Designing a nanobody against D,D-heptose 1,7-bisphosphate phosphatase

The target is a bacterial D,D-heptose 1,7-bisphosphate phosphatase: MKNKAVFFDRDGTILEMVYNEETEIIDSPSRPNEVRLSPGSIDVLKQLKSLGYLLVLISNQPGIGIKKLTEQNFEKIRRKFNEELEKGGVKLEKEYYCFHHPFAQIEEYRKKCNCRKPGIKFFKDAEEEFNIDLSKSWAIGDGVNDILAGDKAGTKTILIANLLESAYLSIIEDKLKGVKPDFIVKKPKEIISIIRE

The starting nanobody, numbered sequentially along its chain: EVQLVESGGGLVQPGGSLRLSCAASGYNLSKGIRGWYRQAPGKGREFVAAIYYPDRTNYADSVKGRFTISRDNSKNTVYLQMNSLRAEDTAVYYCAAYLGVRFYLEYWGQGTQVTVSS

Modelled complex:
Amino acid sequence: MKNKAVFFDRDGTILEMVYNEETEIIDSPSRPNEVRLSPGSIDVLKQLKSLGYLLVLISNQPGIGIKKLTEQNFEKIRRKFNEELEKGGVKLEKEYYCFHHPFAQIEEYRKKCNCRKPGIKFFKDAEEEFNIDLSKSWAIGDGVNDILAGDKAGTKTILIANLLESAYLSIIEDKLKGVKPDFIVKKPKEIISIIRE
Amino acid sequence: EVQLVESGGGLVQPGGSLRLSCAASGYNLSKGIRGWYRQAPGKGREFVAAIYYPDRTNYADSVKGRFTISRDNSKNTVYLQMNSLRAEDTAVYYCAAYLGVRFYLEYWGQGTQVTVSS
């Protein structure tokens, strides 16, 4: 019998985004003391595990290659993130990170790859490693690439649209090019009622 | 809708100069990554130059010292000043932009032809 999984993005999905008042930019955490789990995310992750889902993280992380983030600070953030999950009693089956970007300043990260979402390499890697039935699995995220990757990989998809304005939703719809999320939620706890069936 | 429109291409003699423009509409790109790729006949797209918020730049080794990327955020426009042009610079030049968290939102222009020929 094949396993079922939930594939989720990290930033903006289970990890809160950070607002920098000086630059007026909302972005991923850049320091470990900025790491905060989204409210309700621990409870959702525990319930998904109790429903028999493997928990798999797939995250695009171009910040090192673009020199927004040092490798050392990325590792500190990753450790803090996992400490916060552990405090809440959550353990992920696997974490996949893609560090590539077409405009990476660091040359070894400046490449076209199959792992940067909407590429599905990590979905396929997880499928093989953990014997996952992707058709009974979910991709969850707050961005276009999460939905496109999940759809292309054959999962069901949930878009988290917690504070999106109508103009931003229009941009997402344009980039989705006719692909629709199977569900759209505003709060993480809505995920459970959808997945429970 | 975000759109990128390149202009300023053309035919130029070796050693000459051109200035490419990439005007954006539909969204303010000042905090995005903007840049140029080029594609010569029969070859894949090749990185040329990029400009990062607030003002860092990066160049392919083949164009360093000859090309300069710059911007005018009040016009939502990025420029590529190409000096000392060589035959191997002949290509279609594509403007691209990446926006949003982790630069997920990708946009490309339709390209402008640059031909360096005597």
């Amino acid at each position: 019998m094949k396993n079922k999984a939930v594939f989720f993005d990290r930033d903006g999905t289970i990890l809160e985004m950070v607002y920098n008042e000086e630059t007026e930019i909302i972005d991923s955490p850049s320091r470990p003391n900025e790491v905060r789990l989204s409210p309700g995310s621990i409870d959702v992750l525990k319930q998904l595990k109790s429903l028999g889902y493997l928990l798999v993280l797939i995250s695009n992380q171009p910040g090192i290659g673009i020199k927004k983030l040092t490798e050392q600070n990325f590792e500190k953030i990753r450790r803090k993130f996992n400490e916060e999950l552990e405090k809440g009693g959550v353990k992920l089956e696997k974490e996949y990170y893609c560090f590539h970007h077409p405009f990476a300043q660091i040359e070894e990260y400046r490449k076209k790859c199959n792992c940067r979402k909407p590429g599905i390499k990590f979905f396929k890697d997880a499928e093989e490693e953990f014997n996952i039935d992707l058709s009974k699995s979910w991709a969850i995220g707050d961005g276009v690439n999460d939905i496109l990757a999940g759809d292309k990989a054959g999962t069901k998809t949930i878009l988290i649209a917690n504070l999106l304005e109508s103009a931003y939703l229009s941009i997402i719809e344009d980039k989705l090019k006719g692909v629709k999320p199977d569900f759209i939620v505003k709060k993480p706890k809505e995920i459970i009622s959808i997945i429970r069936e | 809708e975000v759109q990128l429109v390149e202009s300023g291409g053309g035919l130029v003699q070796p050693g000459g100069s051109l200035r490419l423009s990439c005007a954006a509409s539909g969204y303010n790109l000042s905090k995005g990554i903007r840049g140029w790729y080029r594609q010569a006949p029969g070859k894949g797209r090749e990185f040329v130059a990029a400009i990062y918020y607030p003002d860092r730049t990066n160049y392919a080794d083949s164009v360093k010292g000859r090309f300069t990327i710059s911007r005018d955020n009040s016009k939502n426009t990025v420029y590529l000043q190409m000096n000392s042009l060589r035959a191997e610079d002949t290509a279609v030049y594509y403007c691209a932009a990446y926006l949003g968290v982790r630069f997920y939102l990708e946009y490309w222009g339709q390209g402008t032809q640059v031909t360096v020929s005597s």

Every structure and outcome here is computed, and none rests on a binding measurement.

What does Val101Ile do in the binder's CDR3? It is predicted to be harmless, but no help. The longer side chain keeps valine's contact with the target's Met17 and also reaches Leu163, with no evident benefit. The starting design remains the parent.

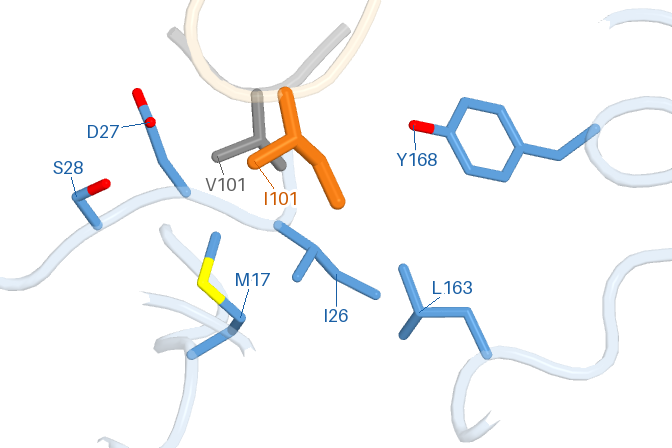
Val101Ile near target Met17 and Leu163, with the old side chain gray, the new one orange and target residues blue. Here and below, any dashes link polar atoms that lie close in one sampled model; the text follows the consensus of the predictions, so the two can differ.

And Val101Pro, at the same position? The modelled interaction gets stronger. Proline still meets the target's Met17 and adds Asp27, while the backbones of binder Arg102 and Phe103 gain hydrogen bonds to target Asp27 and His101. Its ring restricts the backbone and may hold the loop in a shape that favors those bonds. This design becomes the parent.

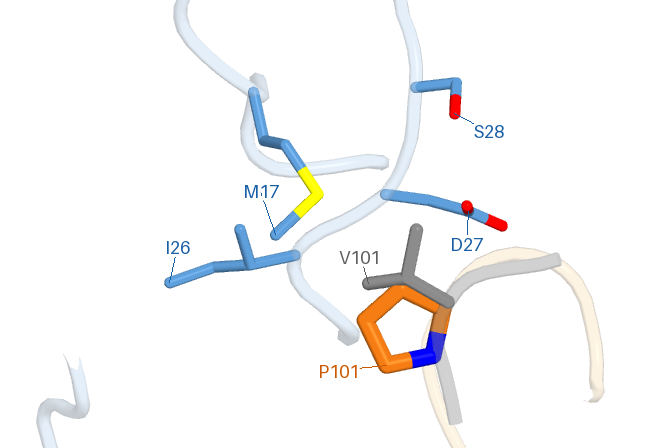
Val101Pro near target Met17 and Asp27.

What happens when Ala96Tyr and Glu106Asp enter CDR3 together? Computed binding goes down sharply, and the binder shifts on the target. Ala96 lies against the target's Phe103, whereas the much bigger tyrosine only grazes it. Position 106 trades a backbone hydrogen bond to target Lys175 for a bond to His101. Crowding is a plausible cause, but the two effects cannot be separated. Both mutations are dropped.

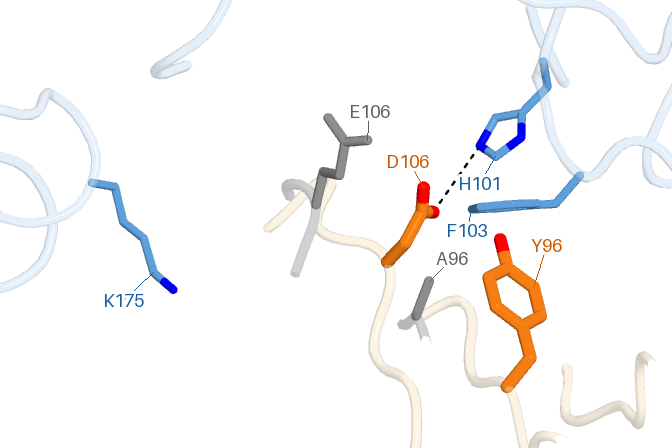
Ala96Tyr and Glu106Asp with target His101, Phe103 and Lys175.

How does Tyr98Ile, also in CDR3, fare? The modelled interface holds about level. Tyrosine covers the target's His101, Pro102 and Phe103, and isoleucine keeps the first and last of these. An aromatic ring seems dispensable here, though the parent stays as it is.

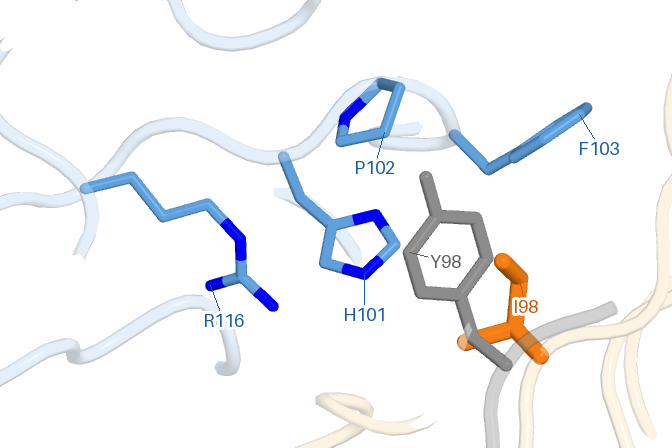
Tyr98Ile beside target His101, Pro102 and Phe103.

What about Asn58Tyr in CDR2 together with Phe103Tyr in CDR3? This design is predicted to bind more tightly. Asn58 hardly reaches the target in the parent, but tyrosine lies against Gln105 and hydrogen-bonds to its backbone. Binder residue 103 keeps target Ile66 and His101 and gains Ile25, while losing Lys68 and a backbone bond to Arg116 in this model. Either mutation could supply the gain, and both pass into the new parent.

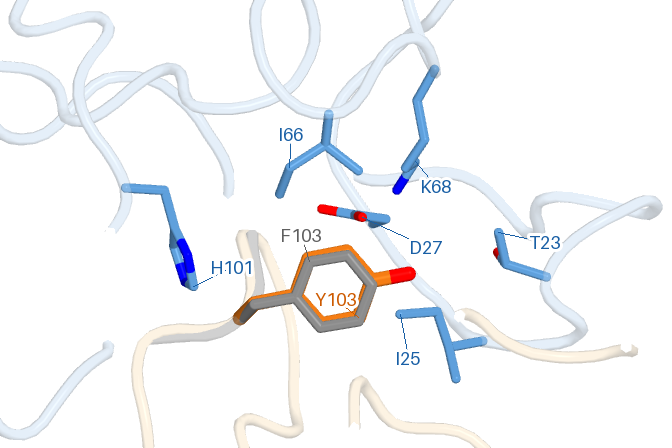
Phe103Tyr among target Ile25, Ile66, Lys68 and His101.

Next, what is the effect of Tyr107Leu in CDR3? It is predicted to be very harmful. Tyrosine rests against the target's Lys175, which leucine scarcely meets. A flat ring may suit lysine's long hydrocarbon stem better than a branched side chain does. Tyr107 stays.

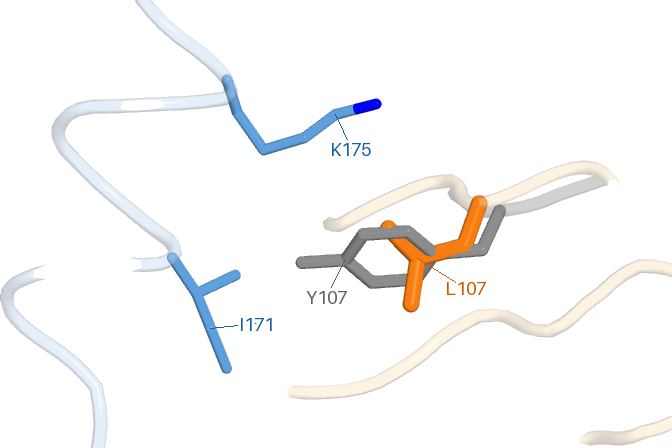
Tyr107Leu near target Ile171 and Lys175.

Back at binder position 98, what does Tyr98Gln do? The modelled interface deteriorates badly. Glutamine makes no lasting contact with the target's His101, Pro102 or Phe103, and binder Tyr52 and Arg56 lose their hold on target Ile66. Since isoleucine is tolerated, the likely trouble is a polar amide facing this largely nonpolar patch. The mutation is discarded.

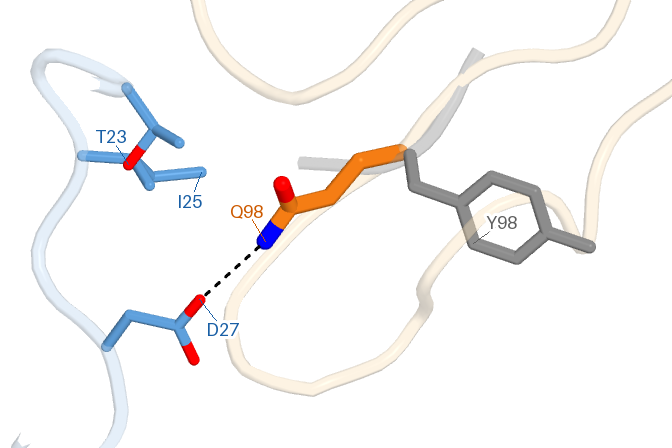
Tyr98Gln, with the old binder laid onto the new pose and target Thr23, Ile25 and Asp27 drawn.

Where does Tyr104Asp, in CDR3, take the design? Computed binding goes up. Tyrosine lies along the target's Gly143, Val144, Asn145 and Ile172. Aspartate gives up that packing, keeps the backbone hydrogen bond to Asn145 and adds a hydrogen bond to Asn60. A small polar group may suit this spot, near the target's polar residues, better than a bulky ring. This is now the parent.

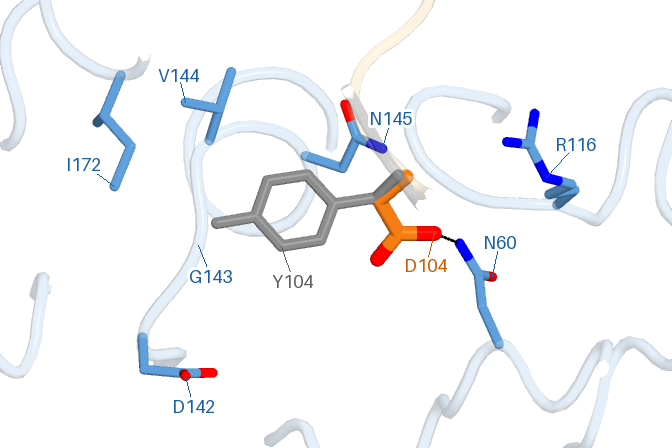
Tyr104Asp among target Asn60, Gly143, Val144, Asn145 and Ile172.

How do Tyr53Arg in CDR2 and Leu105Tyr in CDR3 behave as a pair? Predicted binding is essentially unchanged. Arginine turns a hydrogen bond with the target's Glu24 into a salt bridge, but binder Lys31 loses its own bridge to that glutamate. Tyr105 keeps target Val144 and Ile171 and exchanges Tyr168 for Lys175. These trades may simply cancel, and neither mutation is kept.

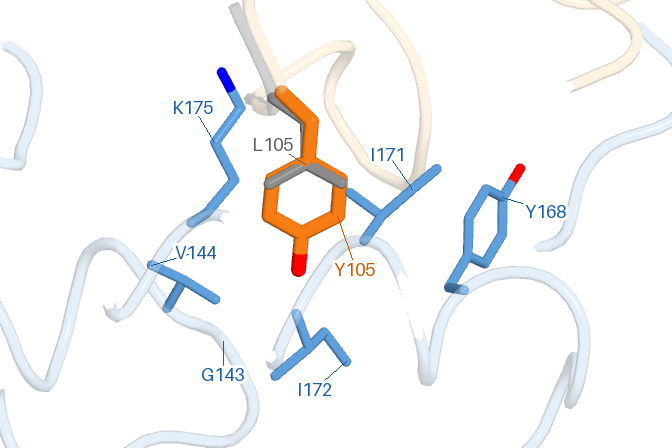
Leu105Tyr near target Val144, Tyr168, Ile171 and Lys175.

What comes of Gly35Ile in CDR1? The design is predicted to bind much more weakly. Isoleucine contacts the target's Phe103, which glycine only brushes, but binder Ile33 loses that same ring and Lys31 loses its salt bridge to target Glu24. The added bulk probably takes up room that the ring needs. Gly35 is retained.

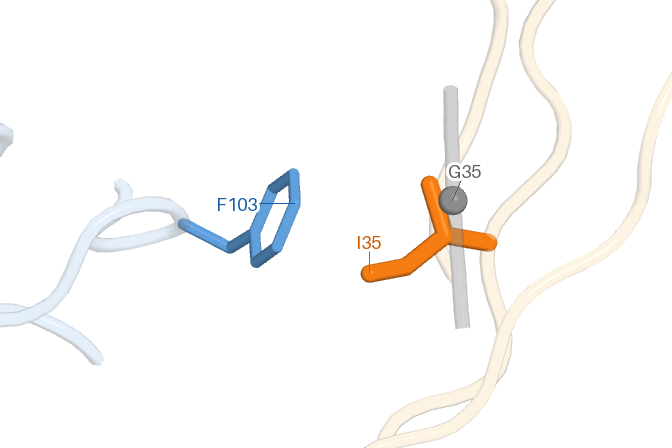
Gly35Ile beside target Phe103.

And if the mutation at binder position 98 is Tyr98Gly? The modelled interaction gets weaker. Without a side chain, the position loses the target's His101, Pro102 and Phe103. Binder Glu106 gains a salt bridge to target Arg116, which apparently does not make up for the lost packing or the added backbone flexibility. The parent keeps its tyrosine.

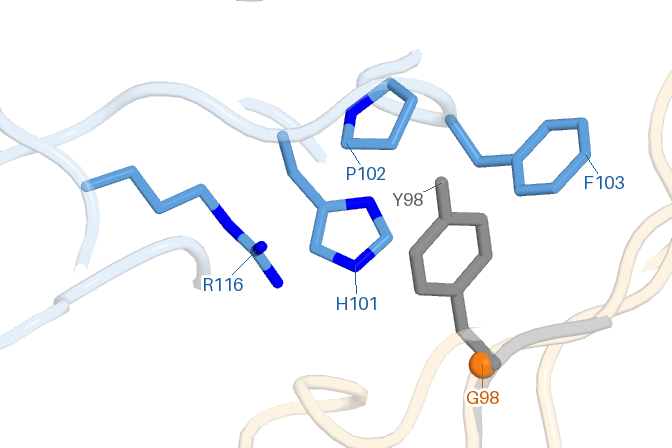
Tyr98Gly near target His101, Pro102, Phe103 and Arg116.

Returning to binder position 107, what does Tyr107His do? Computed binding stays about where it is. Histidine lies against the target's Lys175 just as tyrosine does. Set beside the leucine result, this suggests that a flat ring matters more than tyrosine's hydroxyl. The parent is unchanged.

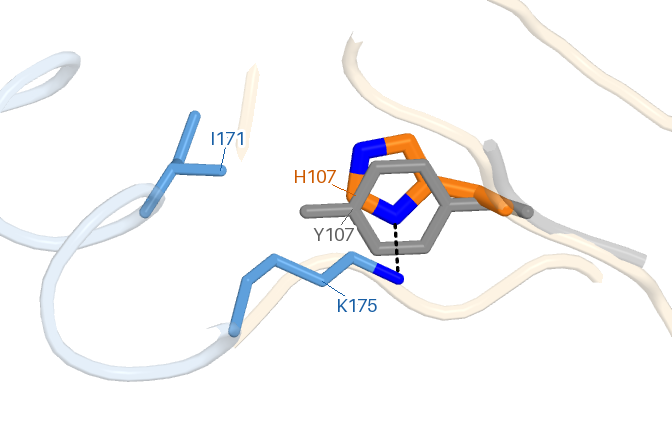
Tyr107His near target Ile171 and Lys175.

How does the binder respond to Tyr58Asp combined with Tyr107Asn? The pair is predicted to be severely harmful. Asp58 still touches the target's Gln105 and adds a salt bridge to Arg110, and Asn107 hydrogen-bonds to Lys175 instead of resting against it. Yet the binder shifts, its Phe47 leaving target Phe103 and its Tyr52 leaving Ile66. The new polar bonds seem a poor substitute for two rings, though neither mutation can be singled out. Both are set aside.

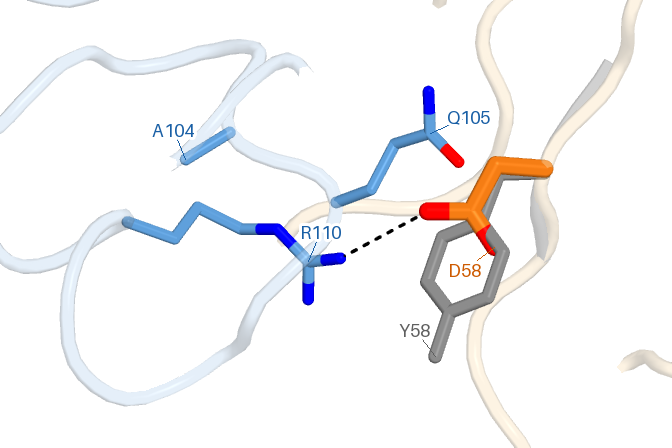
Tyr58Asp near target Ala104, Gln105 and Arg110.

What follows from Arg34Phe in CDR1 with Leu105Pro in CDR3? The modelled interaction gets far weaker, and the binder can no longer be placed reliably. In the parent, Arg34 has little contact with the target, while Leu105 sits among target Val144, Tyr168 and Ile171. Proline might bend the loop away from that hydrophobic patch, or phenylalanine might disturb the binder's fold, but there are no dependable new contacts to decide it. Neither is carried forward.

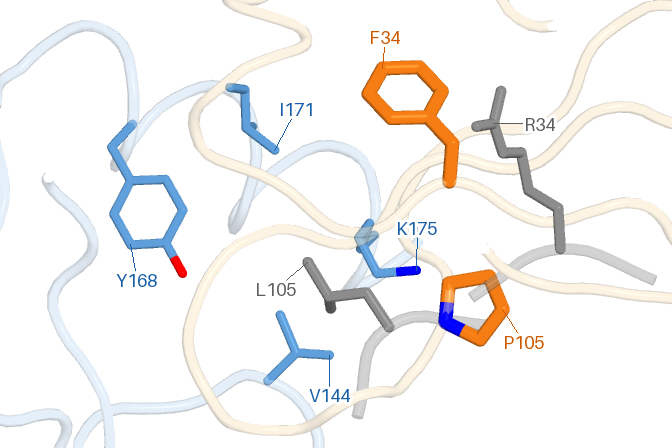
Leu105Pro and Arg34Phe, with target Val144, Tyr168, Ile171 and Lys175.

What does Tyr98Ala do in CDR3? It is predicted to be harmless, with no real gain. Of tyrosine's three partners, alanine keeps only the target's Phe103, and binder Glu106 gains the bridge to target Arg116 also seen with glycine. Tyrosine, isoleucine and alanine all touch that ring, while glutamine and glycine do not, so this contact may be what counts. The parent stands.

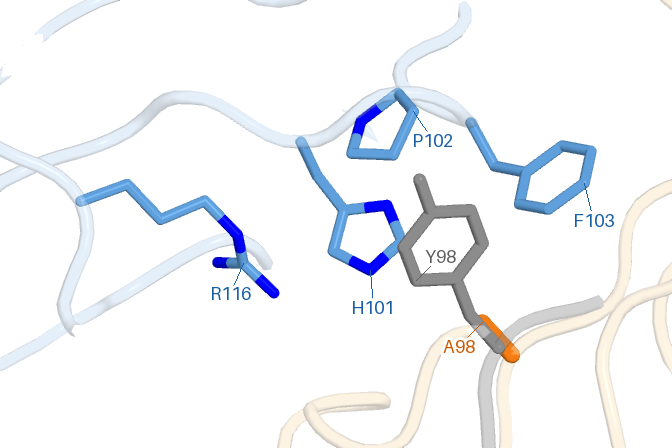
Tyr98Ala near target His101, Pro102, Phe103 and Arg116.

The best design overall carries Asn58Tyr, Val101Pro, Phe103Tyr and Tyr104Asp. It is predicted to bind much more tightly than the starting nanobody, with a confidently modelled interface: EVQLVESGGGLVQPGGSLRLSCAASGYNLSKGIRGWYRQAPGKGREFVAAIYYPDRTYYADSVKGRFTISRDNSKNTVYLQMNSLRAEDTAVYYCAAYLGPRYDLEYWGQGTQVTVSS

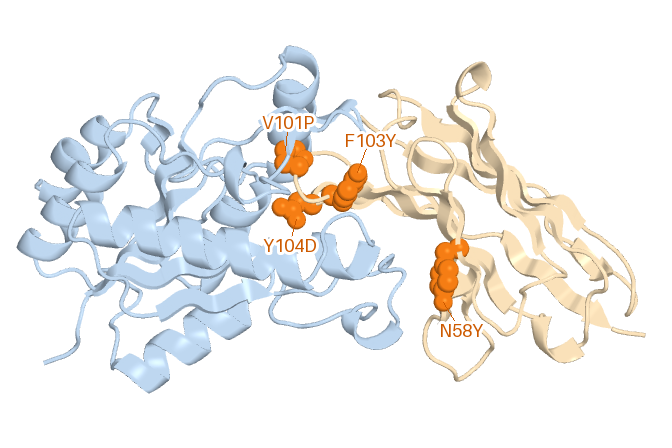
The final complex, with the target pale blue, the binder pale orange and the changed side chains as orange spheres.

So what does this target want from a binder? The predictions favor a close, uncrowded enclosure for its Phe103, formed by binder Ile33, Tyr37, Phe47, Ala50, Ala96 and Tyr98. Position 98 accepts nonpolar side chains of varied size, but glutamine and glycine fare poorly. Added bulk is best avoided at 35 and possibly at 96.

In CDR3, the models favor proline at 101, a small polar aspartate at 104 reaching target Asn60, and a flat ring at 107 against target Lys175. Tyrosines at binder positions 58 and 103, lying against target Gln105 and Ile66 respectively, are favored as a pair. The best model also has binder Arg102 bridging target Asp9 and Asp142, a position never varied, and a hydrophobic residue at 105 against target Val144 and Ile171. Finally, the predictions give no reason to chase a new salt bridge or an extra contact at the cost of the packing already in place.